The target was a DUF4189 domain-containing protein. Its binding site was a surface of strands and adjoining loops, where a hydrophobic patch lay among charged and polar side chains.

Target sequence: MIIRTITLLLSLLAATSAMAEEGCPAGQIPAQAGAGVTSCGPIPQGYYQQNKKQPPRAAGKWLKTWGAVAVGILNDKPLYAVPVGLASEDAAKKEALDRCNKSGAKGCRPSTTFRNQCMSIGEPQIEGSPKPDGIIEFSRQPTEQLAKGAALRGCSEENPGAECKIIHTACSEQIFEKF

Starting design, a helical minibinder of 66 residues: QESLEELKEERDIKSKIFKRLLNRFLRAVREGKSEEVLDEIYNQMLEVQKQIEEEDEQEEEAEAAQ

Computed backbone of the complex, before any changes:
Amino acid sequence: MIIRTITLLLSLLAATSAMAEEGCPAGQIPAQAGAGVTSCGPIPQGYYQQNKKQPPRAAGKWLKTWGAVAVGILNDKPLYAVPVGLASEDAAKKEALDRCNKSGAKGCRPSTTFRNQCMSIGEPQIEGSPKPDGIIEFSRQPTEQLAKGAALRGCSEENPGAECKIIHTACSEQIFEKF
Amino acid sequence: QESLEELKEERDIKSKIFKRLLNRFLRAVREGKSEEVLDEIYNQMLEVQKQIEEEDEQEEEAEAAQ
């Protein structure tokens, strides 16, 4: 009687096919083309310009997307949730609040929104921990680099003697929607 | 007919007020204040945020007119 170890290996793979959709965050695509779950990576240059037949592209529009910040307290420290790439301000607020609550943070509230730009959060720290009663700096800028720079400057101005750190940076970029 | 510089200055003032309110809010959460106290501070934050959003719209209109 021939025992087929191959049969046992194939039966283990059947249970994972139900997890068909891991969407990539805005501004990313699957890093590996293939069946199953892949990691996400940055969009290669020219990715959206590759048309197989080269026909006129269907009419569509560029949509500005929304990001939001929700804030709460987890383990006596501020926690920030910053989703991006959402279709509306309300969708961004809801996603931010949901992420904040799922973290287990207390007092979660949506604090601010941003559209078609980058958000960076500067946190004043003392000896590597958030400064008690420190003033958090939010910066909205066209680019990640500008947002980080403005967040550090504003944080330092508002919190003399603290060491300011960028604790979050996210950009809510345009997306193309076909009609 | 406010100038673009005046609009940006008013926005900066409101941004500082927003940051102070956020600090009050987070302190109130850490201190275990009631949801009524948290909502009172939060509603002030929402009002300032609304004013900032209105001024951003005016600023965009002023920039487009240049």

All structures and outcomes described here were predicted computationally, and none was checked by experiment.

In the starting model, the binder's first helix laid Leu22, Leu26 and Val29 across the target's Val71, Ile73, Pro78 and Phe138. From the second helix, Glu35, Asp39 and Tyr42 gathered around the target's Arg109. Each mutant was made from the running best, initially this design, and compared with it.

The first mutant combined p.Lys19Arg with p.Val29Arg and was computed to be highly unfavorable. In the first helix, Lys19 had rested against target Ile135 and formed a salt bridge with target Glu137, while Val29 had nestled against target Ile73, Lys106 and Gly107. The mutant could not be placed reliably on the target. A long, charged arginine in place of a compact valine looked the harsher change, but the effects of the two swaps could not be separated.

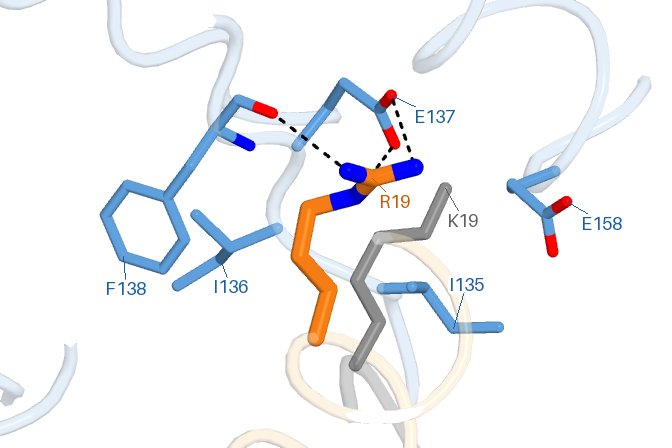
The p.Lys19Arg swap, with the old side chain in gray, the new one in orange, and target Ile135, Ile136, Glu137, Phe138 and Glu158 in blue. In every panel, a dashed line is a polar contact in that particular model; the text goes by what most predictions agree on, which may be fewer bonds.

With p.Val29His alone, the modelled interaction got much weaker. Again no dependable binding arrangement emerged. Histidine and arginine are both larger and more polar than valine, so the spot beside target Ile73 and Gly107 probably suited a small hydrophobic group.

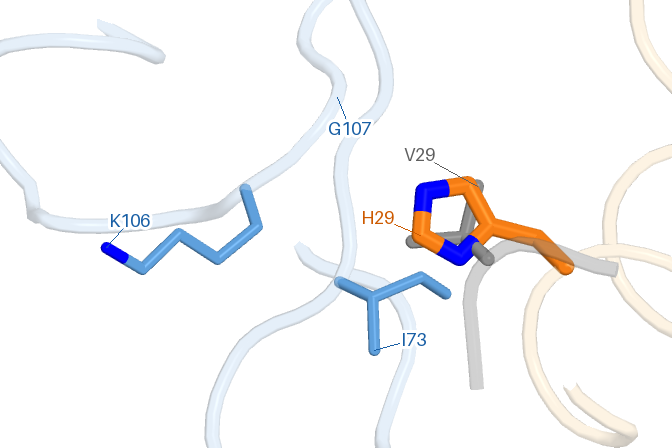
The p.Val29His swap beside target Ile73, Lys106 and Gly107.

Pairing p.Phe25Gly with p.Tyr42Arg was computed to be strongly unfavorable. The two aromatic rings, one from each helix, had lain against target Arg109, and their replacements hardly reached it. Position 42 lost its hydrogen bond to the backbone of target Pro110, and binder Glu35 and Asp39 lost their salt bridges to target Arg109. New contacts along the first helix did not compensate. Glycine may have loosened its helix, and the added arginine may have repelled the target's own, but neither swap was tested alone.

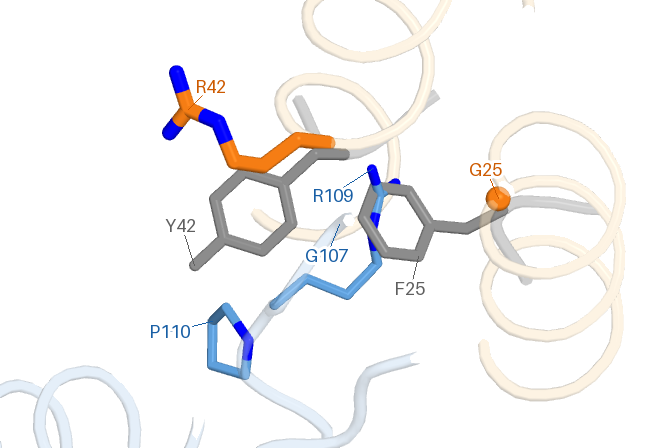
The p.Tyr42Arg and p.Phe25Gly swaps with target Gly107, Arg109 and Pro110.

The swap p.Leu22Gln made the modelled interaction far weaker. Glutamine kept leucine's contact with target Phe138 and added a hydrogen bond to target Ser111. Along the same helix, however, Lys19 left target Ile135, Leu26 left target Ile73, and Asn23 changed hydrogen-bond partners. An amide gives up bonds to water on entering a hydrophobic site, and the new hydrogen bond likely failed to repay that cost.

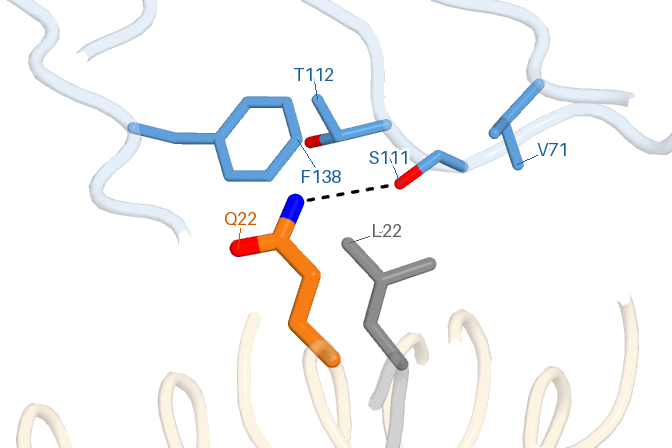
The p.Leu22Gln swap among target Val71, Ser111, Thr112 and Phe138.

In the second helix, p.Glu53Asp left the modelled interaction about the same. Glutamate had sat near the like charge of target Glu89, whereas the shorter aspartate had no lasting target contact. Any relief from repulsion was apparently small, and the swap was not kept.

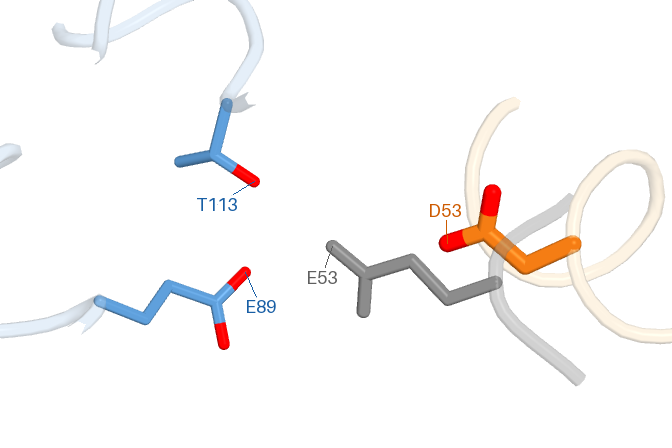
The p.Glu53Asp swap with target Glu89 and Thr113.

The mutant p.Leu38Met, also in the second helix, was computed to be neutral. Both side chains only grazed target Arg109, so exchanging one hydrophobic group for another seemed to matter little. The starting design remained the running best.

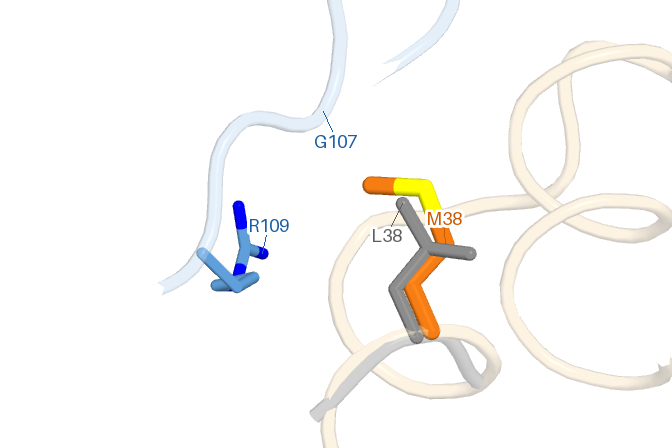
The p.Leu38Met swap near target Gly107 and Arg109.

Back in the first helix, p.Leu26Lys was computed to be very unfavorable. Leucine had fitted against target Val71, Ile73 and Pro78, and the lysine mutant had no trustworthy position on the target. Those nonpolar neighbors offered no partner for a charge, which plausibly explained the loss.

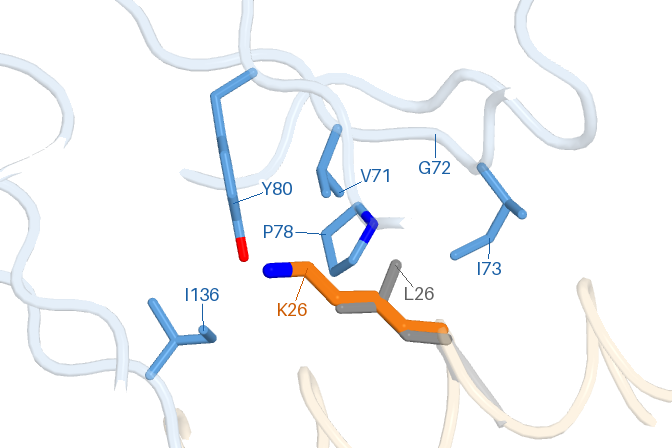
The p.Leu26Lys mutant laid onto the earlier design's pose, with target Val71, Gly72, Ile73, Pro78, Tyr80 and Ile136.

After p.Phe18His, the modelled interaction got weaker. This first-helix phenylalanine had leaned on target Ser111, which histidine merely brushed, and binder Asn23 lost its hydrogen bond to the backbone of target Asp133. The smaller, more polar ring probably covered the strand less well.

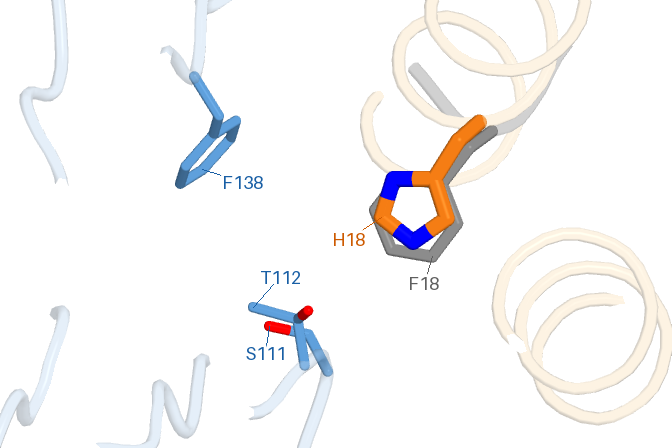
The p.Phe18His swap with target Ser111, Thr112 and Phe138.

The swap p.Asn23Lys was computed to be favorable, and this mutant became the running best. Where asparagine had reached from the first helix to the backbone of target Asp133, lysine lay along target Asp133 and Ile135. Its long carbon chain and positive tip may have suited a loop that was both hydrophobic and acidic. The gain came even though binder Phe18 lost its packing against target Ser111, as did Leu26 against target Pro78.

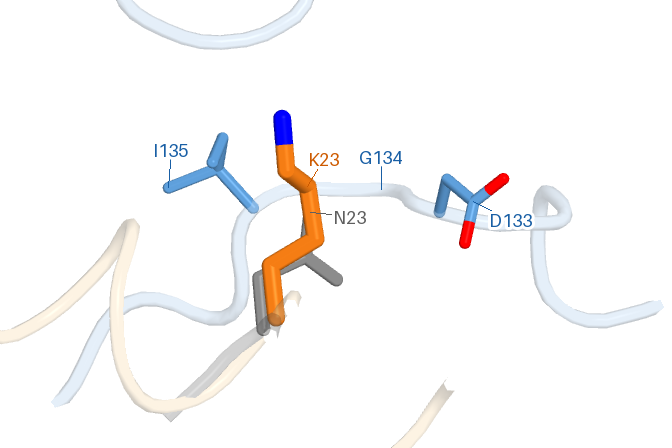
The p.Asn23Lys swap beside target Asp133, Gly134 and Ile135.

On that background, p.Arg30Leu together with p.Glu35Gln weakened the modelled interaction. In the first helix, Leu30 still touched target Ile73 and Asp76 but could not replace arginine's salt bridge to target Asp133. In the second, Gln35 gave up glutamate's salt bridge to target Arg109. Lost charge pairing was the likely cause, although each swap's share was unknown, and neither was retained.

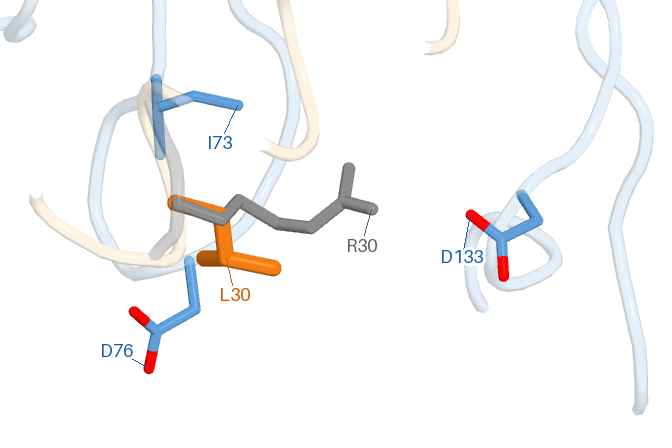
The p.Arg30Leu swap with target Ile73, Asp76 and Asp133.

Added to the Lys23 design, p.Glu53Asp was computed to make little difference. This time aspartate formed a salt bridge with target Arg140, as did binder Asp56, and binder Phe18 returned to target Ser111. The contacts looked attractive but did not explain the flat outcome, and the running best was unchanged.

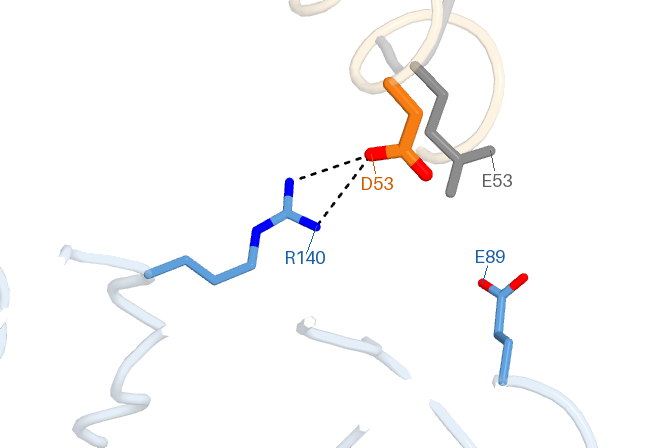
The p.Glu53Asp swap with target Glu89 and Arg140.

With p.Tyr42Ser, the modelled interaction got stronger, and the swap was carried forward alongside Lys23. Serine preserved both the contact with target Arg109 and the hydrogen bond to the backbone of target Pro110. The binder also shifted, bringing Phe18 against target Ser111 and Phe138, while Leu22 took over from Leu26 at target Val71. Binder Arg20 lost a salt bridge to target Glu158, and Lys23 left target Ile135. A small, uncharged residue may have let the helices settle more comfortably, which would also be consistent with the poor showing of the mutant containing Arg42.

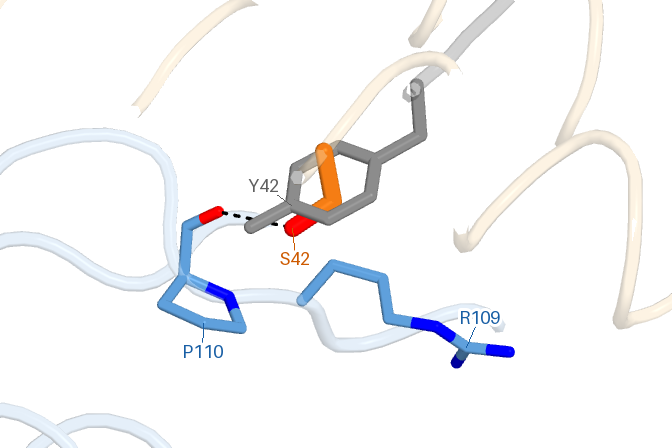
The p.Tyr42Ser swap beside target Arg109 and Pro110.

In the shifted design, p.Glu53Asp left the modelled interaction essentially unchanged. Glutamate had skimmed target Trp66, Thr113, Phe114, Arg115 and Arg140, and aspartate made a salt bridge with that Arg140. Binder Gln49 moved its hydrogen bond from target Arg140 to Thr112, and binder Glu35 gained a backbone hydrogen bond with target Arg109. Such polar contacts compete with water and may have brought little net benefit. The swap was set aside.

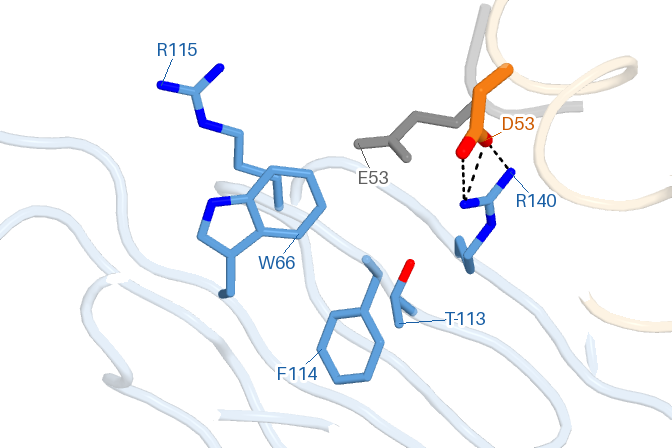
The p.Glu53Asp swap among target Trp66, Thr113, Phe114, Arg115 and Arg140.

The first-helix mutant p.Arg11Val was computed to be neutral and was not kept. Arg11 had started near the like charge of target Arg140, but in the running best it had no persistent target contact, and valine had none either. There was presumably little repulsion to remove.

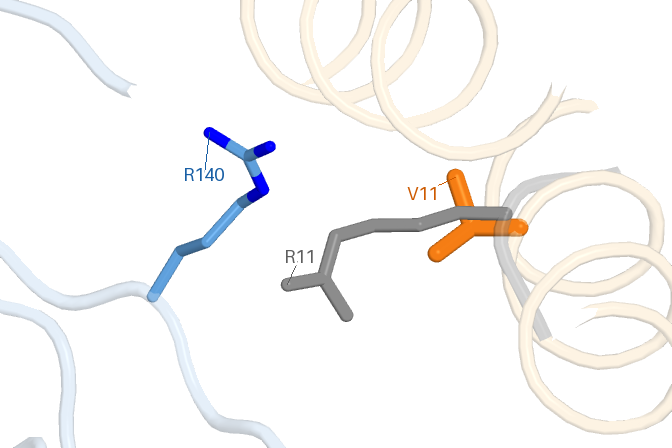
The p.Arg11Val swap with target Arg140.

Combining p.Glu53Asp with p.Glu59Ile in the second helix was computed to be favorable and gave a new running best. Asp53 again paired with target Arg140. Binder Lys19 reached target Glu158, Glu35 gained its backbone hydrogen bond with target Arg109, and Gln49 traded its hydrogen bond to target Arg140 for one to the backbone of target Thr113. Because p.Glu53Asp alone had been neutral on this background, p.Glu59Ile appeared to matter, either by itself or in combination. Position 59 had no stable target contact before or after, so the contacts did not reveal how.

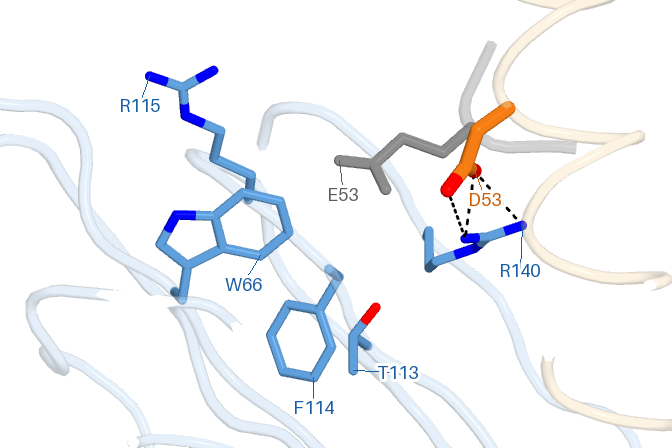
The p.Glu53Asp swap shown with target Trp66, Thr113, Phe114, Arg115 and Arg140.

That mutant was the overall best. It carried p.Asn23Lys, p.Tyr42Ser, p.Glu53Asp and p.Glu59Ile, and its modelled interaction was far stronger than the starting design's, with a confidently predicted interface.

Final sequence: QESLEELKEERDIKSKIFKRLLKRFLRAVREGKSEEVLDEISNQMLEVQKQIDEEDEQIEEAEAAQ

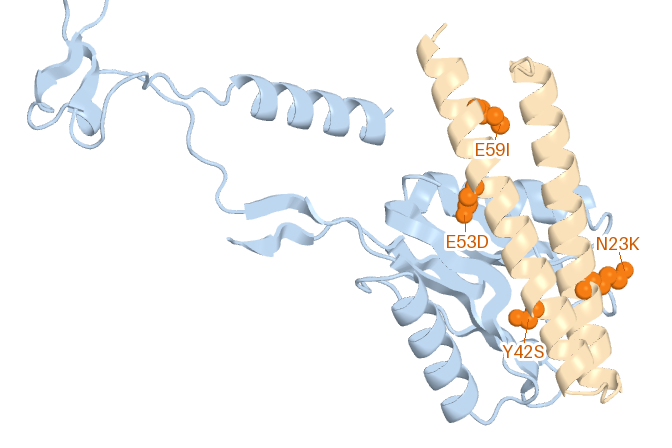
The whole final complex, with the target in pale blue, the binder in pale orange, and side chains that differ from the start as orange spheres.

For this target, the predictions favored a hydrophobic face on the binder's first helix: phenylalanine at 18, leucines at 22 and 26, and a compact valine at 29, covering the target from Phe138 to Ile73. Beside that face they favored lysine at 23 near target Asp133. The best design also retained Lys19, Phe25, Arg30 and Glu35, though these were only ever changed in paired swaps. On the second helix, the favored arrangement placed acidic residues at 35 and 39 around target Arg109 and a small serine at 42 by target Pro110, with Asp53 part of a gain only when Ile59 accompanied it. The swaps at binder positions 11 and 38 mattered little. The predictions argued most clearly against polar or charged side chains on the hydrophobic face, even ones that added a hydrogen bond, and more tentatively against removing salt bridges, stripping away packing around target Arg109, or setting another positive charge beside it.